# Nanobody mutations against a Mycobacteriaceae thioesterase

The target is a thioesterase from Mycobacteriaceae: MSGYWKAVEVAIPVNMHPVHINSFVTAEIHMLARRAGETVADVRIGAPREPRGDFIAWSASYLPARQMIPA

The starting nanobody, numbered sequentially rather than by an antibody scheme: EVKLVESGGGLVQPGGSLRLSCAASGSNSDIRLMGWYRQTPGKQRDLVADILGEINIYYGDSVKGRFTISRDNTKNTVYLQMNSLKPEDTAVYYCYGVRSGGRMYWGQGTQVTVSS

In silico complex, binder last:
């Protein structure tokens, strides 16, 4: 495994159709990375965790490409 | 807070058409997934169609080929064109949306009735 991969979790509604999961999780990861001042070189979609009420936490990781914003 | 407002329901004859609209109110709403479920009395809500962004589309098997979903992200509005309507399409249609962060929102529902 690359030592630069960042582990994240993405909340998914329990009733989201599976066809959208990869695209939704990927979009959320790009947003998380942008908030950290990063771009995304690669994404790995993991597995669902136990549901919590109306949500499922979906494990994932991303490989940052570079810092976009100093400070 | 995001609020979804449906319109376009009504009474139509079999074979007819209706167009549903659902607008997300609230500036800068980031609704990534939008679509419709429908519900007949005594049954669970069924996913009719939804769209992630502008091009990732799903249709339920019973509506594929007859219904078309589309979205105008500049207005945070999703549309459902319903053609070749059948009596079994009679239901309350609920708009729904999922925003960044995973929170889900539902509209109040609009009645579609297909009857001669």
């Amino acid at each position: 495994m690359s030592g630069y991969w960042k582990a994240v979790e993405v909340a998914i509604p329990v009733n989201m159709h599976p066809v959208h999961i990869n695209s939704f999780v990927t979009a959320e990861i790009h947003m998380l990375a942008r908030r950290a001042g990063e771009t995304v070189a690669d994404v790995r979609i993991g597995a669902p965790r136990e549901p919590r009420g109306d949500f499922i936490a979906w494990s994932a990781s991303y490989l940052p490409a570079r810092q976009m914003i100093p400070a | 807070e995001v609020k979804l407002v449906e319109s376009g329901g009504g009474l139509v004859q079999p074979g007819g058409s209706l167009r549903l609209s659902c607008a997300a109110s609230g500036s800068n709403s980031d609704i990534r997934l939008m679509g419709w479920y429908r519900q007949t009395p005594g049954k669970q809500r069924d996913l009719v169609a939804d769209i992630l962004g502008e091009i990732n589309i799903y249709y339920g098997d019973s509506v594929k080929g007859r219904f078309t979903i589309s979205r105008d992200n500049t207005k945070n509005t999703v549309y459902l064109q319903m053609n070749s309507l059948k009596p079994e399409d009679t239901a309350v249609y609920y708009c729904y949306g999922v925003r960044s962060g995973g929170r889900m929102y539902w509209g109040q529902g609009t009645q579609v009735t297909v009857s001669s």

All structures and changes in binding here are computed predictions, not measurements.

## Design 1: D50->G, L52->I, G101->S

In the nanobody's CDR2, D50 hydrogen-bonds to target H20, and L52 packs on target H20, S23 and F24. In CDR3, the G101 backbone hydrogen-bonds to target E28. Together these mutations are expected to hurt, and no reliable pose emerges. Glycine removes the side chain that holds H20, a plausible cause, though the other mutations may contribute. The starting design remains the reference.

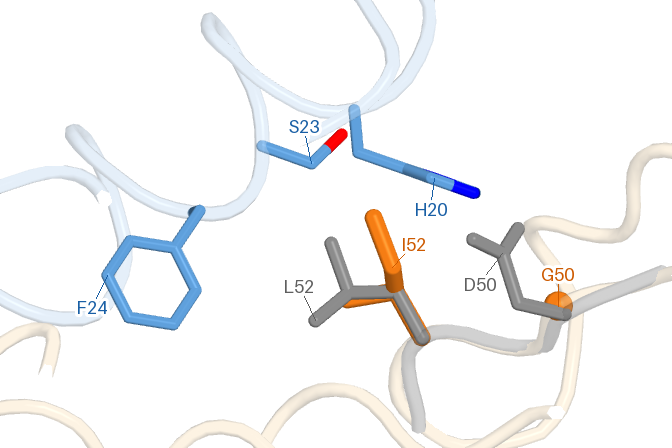
L52->I and D50->G laid onto the reference pose by target H20, S23 and F24, with old side chains gray, new ones orange and target residues blue. Dashes in these pictures mark polar contacts in a single prediction; a bond that most other predictions lack is treated as absent in the text.

## Design 2: Y58->D, V98->I

Y58 in CDR2 lies against target H17 and V19 and hydrogen-bonds to H17, while V98 in CDR3 contacts target P13 and F24. Computed binding goes down, and the nanobody's placement becomes uncertain. Aspartate probably cannot cover the surface that the ring does, but the two effects are not separated.

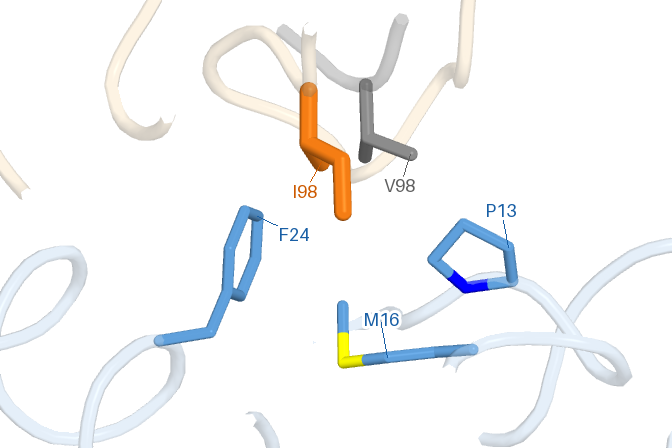
V98->I with target P13, M16 and F24.

## Design 3: N56->E

N56 in CDR2 only grazes target H20 and S23. With glutamate there, computed binding goes up sharply. E56 hydrogen-bonds to both residues and packs on H20, so its extra reach likely brings a good acceptor to these helix side chains. Elsewhere, nanobody R32 gains packing on target E28, while framework Y37 loses its hydrogen bond to the target N15 backbone. This becomes the reference.

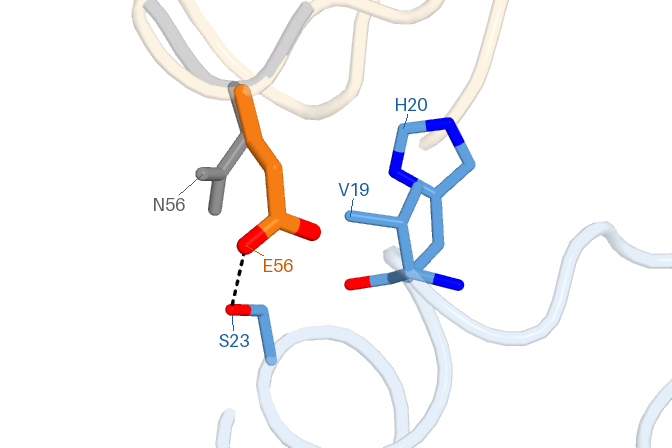
N56->E with target V19, H20 and S23.

## Design 4: E56->N, R99->K, R103->V

E56 holds target H20 and S23, whereas R99 and R103 in CDR3 just brush target F24 and F55, respectively. The combination is expected to hurt badly and gives no dependable pose. Undoing the previous gain could be explanation enough, so we learn little about the arginines.

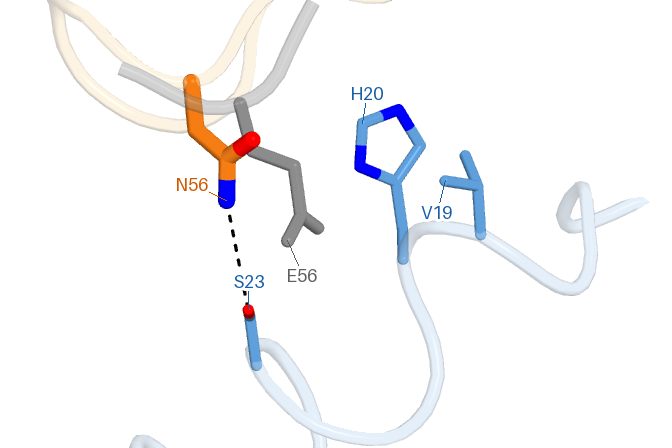
E56->N with target V19, H20 and S23.

## Design 5: R99->T, S100->R, G102->P

In CDR3, R99 skims target F24, S100 hydrogen-bonds to target E28, and G102 sits lightly against target A11, P13, F24, E28 and F55. Computed binding goes down steeply.

T99 makes no lasting contact, P102 packs on target A11 and F55, and R100 lies against target M31 and R35, bringing positive charges together. Nanobody G101 loses its bond to E28, and nanobody R32 comes off target F24 and A27. Charge repulsion and a loop stiffened by proline are both plausible causes.

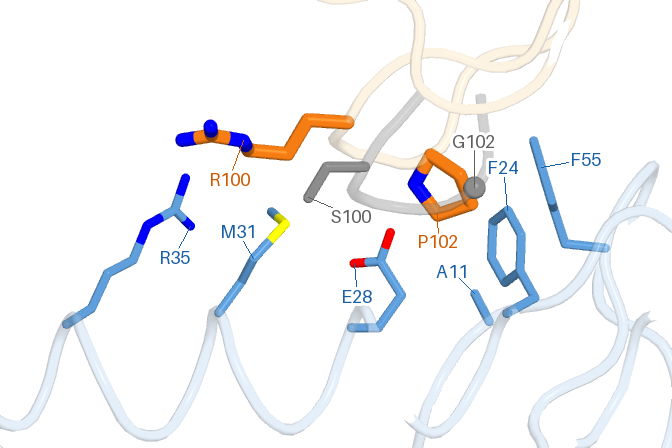
G102->P and S100->R with target A11, F24, E28, M31, R35 and F55.

## Design 6: S100->D, M104->Q

In the reference, S100 hydrogen-bonds to target E28, and M104, also in CDR3, rests on target P13. This pair is expected to help. D100 trades the E28 bond for packing on target M31, and the Q104 amide hydrogen-bonds to target N15. A negative charge may also suit the neighborhood of target R35, although no salt bridge appears. Neither mutation can take sole credit, and both enter the new reference.

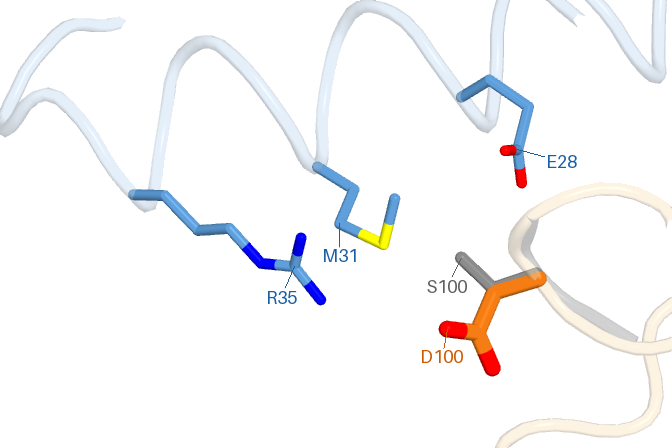
S100->D with target E28, M31 and R35.

## Design 7: R103->I, Q104->Y

R103 has only a glancing contact with target F55, and Q104 hydrogen-bonds to target N15. The result is a large drop in computed binding, with no trustworthy pose. A bulky ring may be unable to reproduce the amide's bond, though losing the arginine could matter too.

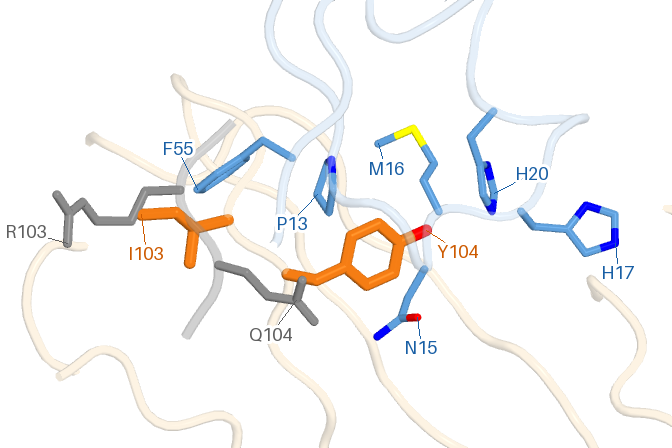
Q104->Y and R103->I with target P13, N15, M16, H17, H20 and F55.

## Design 8: L52->F

L52 sits on the target helix at H20, S23 and F24. Phenylalanine leaves computed binding essentially unchanged. It touches the same residues, suggesting that the site has room for a ring but gains little from that alone. The reference keeps leucine.

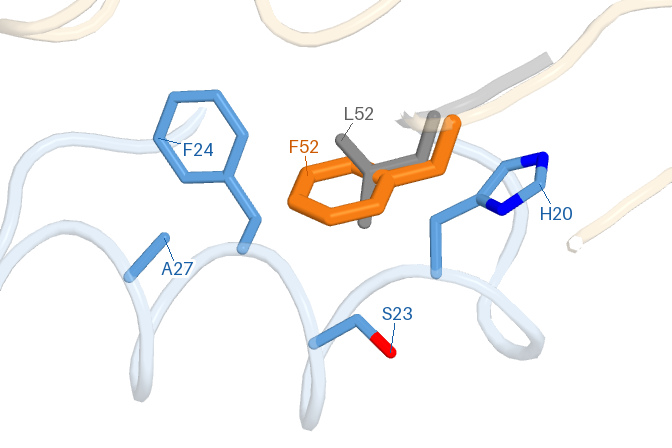
L52->F with target H20, S23, F24 and A27.

## Design 9: L52->D, Y58->F

L52 covers target H20, S23 and F24, and Y58 packs on target H17 and V19. These mutations are expected to hurt a great deal, and the pose is unresolved. Putting a charge against the nonpolar F24 ring seems the likelier problem, but removal of the tyrosine hydroxyl is not tested separately.

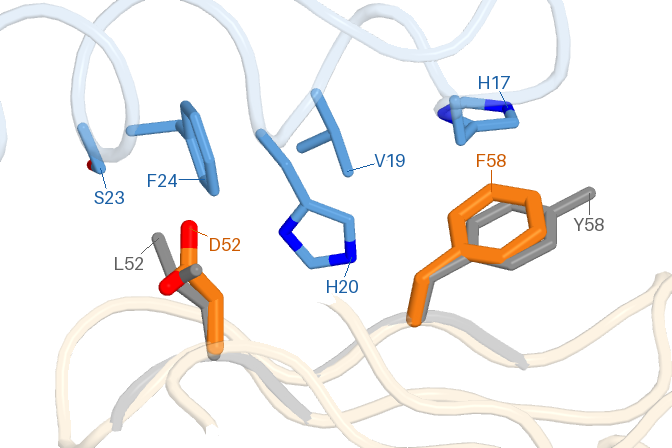
L52->D and Y58->F laid onto the reference pose by target H17, V19, H20, S23 and F24.

## Design 10: V98->L

V98 makes hydrophobic contact with target P13 and F24. Computed binding holds about level with leucine. L98 keeps those partners, while nanobody L33 loses target M16 and framework L47 loses target H17. The larger side chain apparently fits without offering a net benefit, so valine stays.

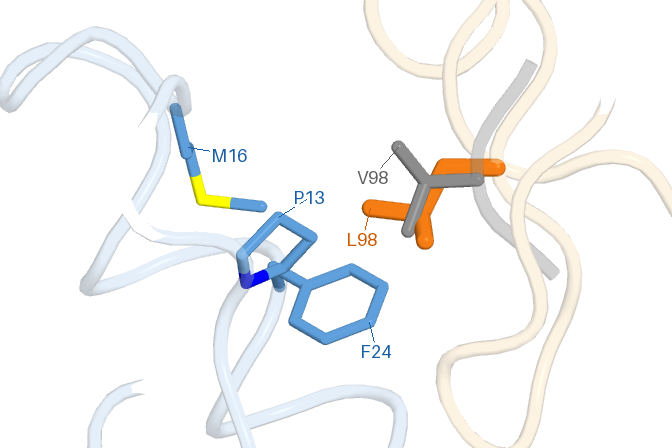
V98->L with target P13, M16 and F24.

## Design 11: L52->I, G101->S, Q104->K

L52 packs on target H20, S23 and F24, the G101 backbone bonds to target E28, and Q104 bonds to target N15. Computed binding goes down heavily, and the complex cannot be modelled with confidence. L52->I and G101->S also appear in design 1, so either is suspect: isoleucine branches closer to the backbone, and serine restricts the loop more than glycine. Lysine, for its part, cannot accept a hydrogen bond as glutamine can.

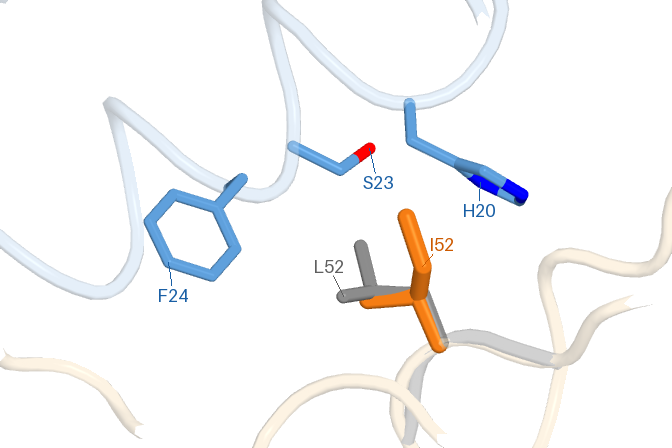
L52->I laid onto the reference pose by target H20, S23 and F24.

## Design 12: L33->P, D50->P, D100->G

L33 in CDR1 contacts target M16 and H20, D50 hydrogen-bonds to that same histidine, and D100 rests on target M31. A large loss in binding is predicted, without a credible pose. The prolines replace side chains around H20 and may distort the nanobody's strands, while glycine leaves no side chain to meet M31.

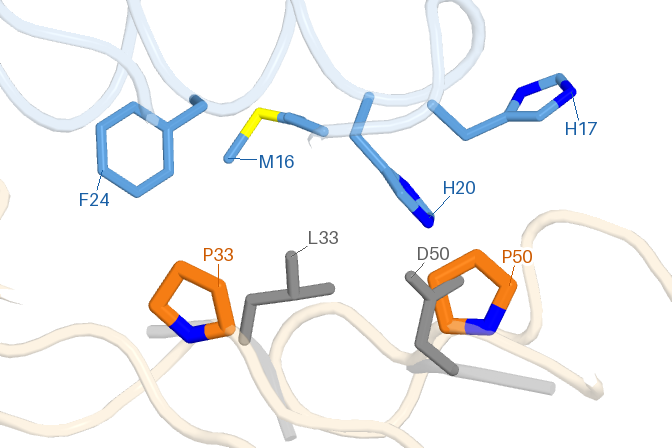
L33->P and D50->P laid onto the reference pose by target M16, H17, H20 and F24.

## Design 13: R32->N, Y96->F

R32 in CDR1 lies across target F24, A27 and E28 and forms a salt bridge with E28. Y96, at the base of CDR3, hardly reaches target N15. The pair is expected to hurt severely, and no clear binding position is found. Short, neutral asparagine cannot keep the salt bridge and likely loses packing too, making it the stronger suspect.

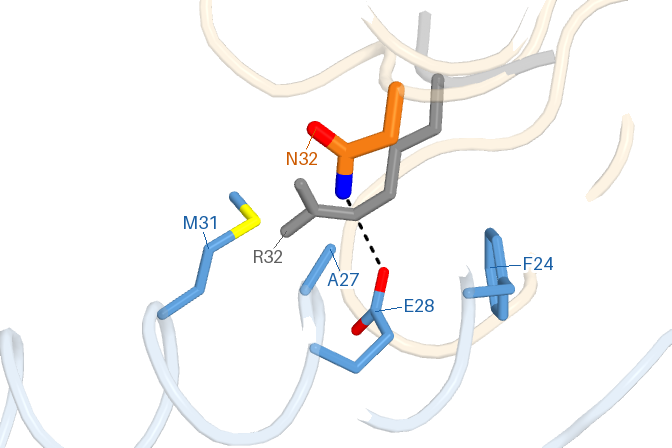
R32->N with target F24, A27, E28 and M31.

## Design 14: L33->I, L52->F, E56->M

L33 touches target M16 and H20, L52 touches target H20, S23 and F24, and E56 hydrogen-bonds to H20 and S23. Computed binding goes down by a wide margin. I33 adds contact with F24 and F52 keeps leucine's partners, but M56 merely leans on S23. Since L52->F alone is neutral, the lost glutamate hydrogen bonds are the most likely cause.

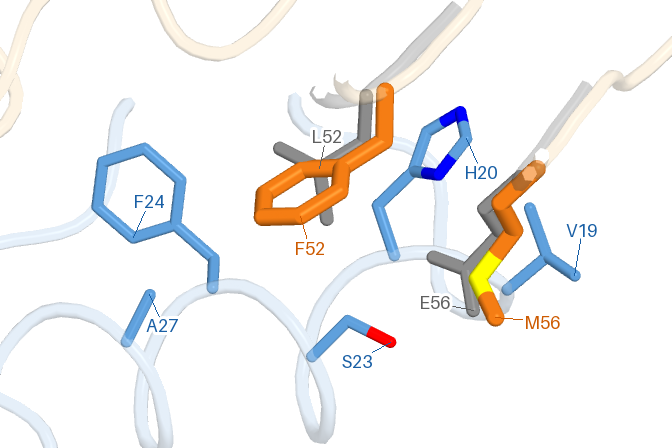
L52->F and E56->M with target V19, H20, S23, F24 and A27.

## Design 15: G102->E

G102 lies in loose contact with target A11, P13, F24 and F55. This single mutation is expected to hurt greatly. E102 packs on A11 and F55, but nanobody L33 loses target M16 and nanobody D100 loses target M31. Proline meets the same strand residues in design 5, also with losses elsewhere, so a side chain here may push the nanobody out of position.

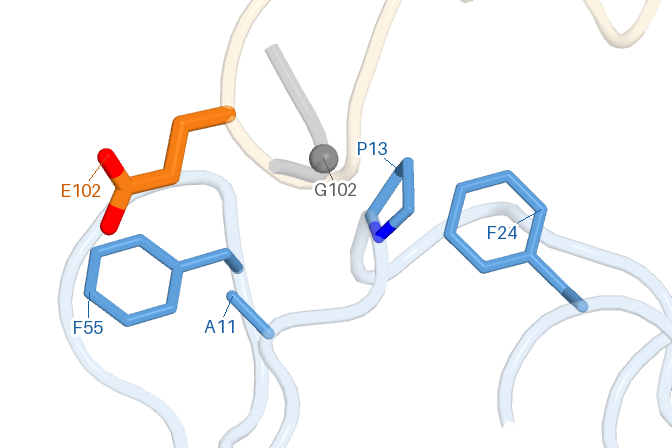
G102->E with target A11, P13, F24 and F55.

## Design 16: Y58->L

The Y58 ring rests on target H17 and V19. With leucine, computed binding goes down. L58 retains both partners, and nanobody Y96 and V98 pick up target N15 and M16, respectively. However, framework Y37 loses the hydrogen bond it makes to N15 in the reference, and L47 comes off H17. The broad tyrosine may help seat the neighboring framework.

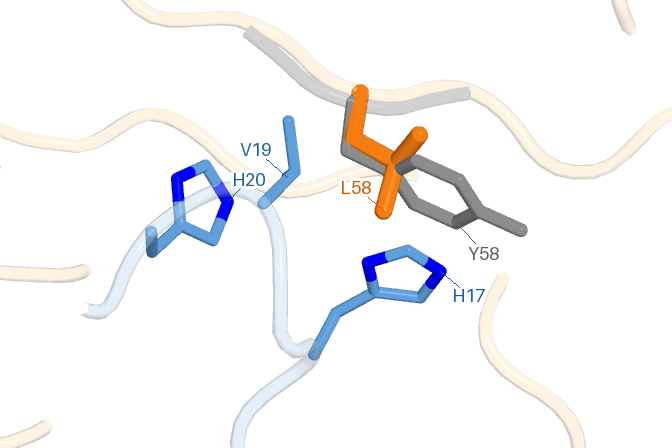
Y58->L with target H17, V19 and H20.

## Design 17: D30->N, L33->I, L52->F

D30 in CDR1 has no persistent target contact. L33 packs on target M16 and H20, and L52 on target H20, S23 and F24. This set is expected to help and becomes the reference.

N30 still makes no stable contact, F52 keeps the same partners, and I33 extends its packing to F24. That added packing may explain the gain, although an indirect effect of N30 or cooperation with F52 is possible. Design 14 shares I33 and F52, which strengthens the inference that its loss comes from replacing E56.

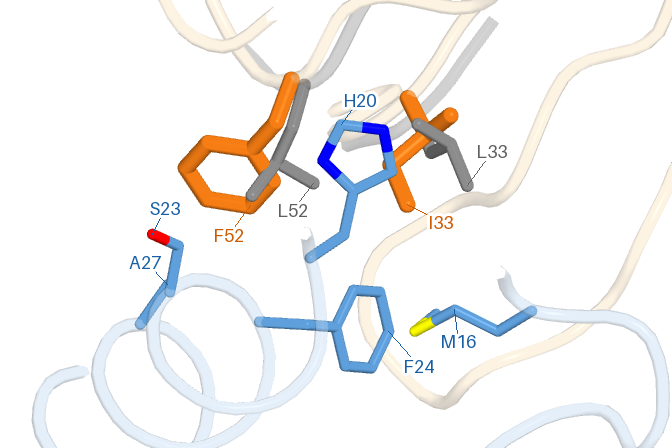
L52->F and L33->I with target M16, H20, S23, F24 and A27.

## The best design and what this target wants

Design 17 is the best overall, with a confidently modelled interface and far better predicted binding than the start. It carries D30->N, L33->I, L52->F, N56->E, S100->D and M104->Q.

Its sequence is: EVKLVESGGGLVQPGGSLRLSCAASGSNSNIRIMGWYRQTPGKQRDLVADIFGEIEIYYGDSVKGRFTISRDNTKNTVYLQMNSLKPEDTAVYYCYGVRDGGRQYWGQGTQVTVSS

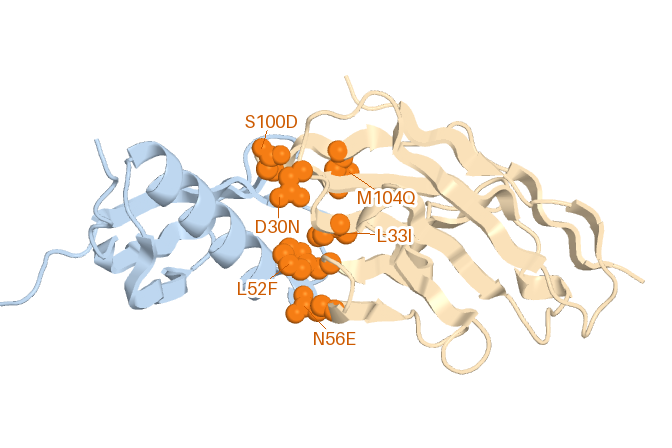
The whole final complex, with the target pale blue, the nanobody pale orange and side chains that differ from the start as orange spheres.

The predictions favor a binder that surrounds target H20 and F24. Nanobody D50 and E56 supply hydrogen bonds to H20, and E56, the clearest single gain, also reaches target S23. Hydrophobic side chains complete the patch: isoleucine at nanobody position 33, phenylalanine or leucine at 52, and valine or leucine at 98.

Further along the helix, the favored arrangement pairs target E28 with nanobody R32 and the G101 backbone, and places nanobody D100 on target M31. On the target's loop, N15 takes hydrogen bonds from nanobody Y37 and Q104, and H17 packs against nanobody L47 and Y58.

Single mutations argue against replacing nanobody G102 with glutamate or Y58 with leucine. Less directly, the combined mutations argue against removing the carboxylates at 50 and 56 or the arginine at 32, putting a charge at 52, placing a positive residue near target R35, and introducing proline at the interface.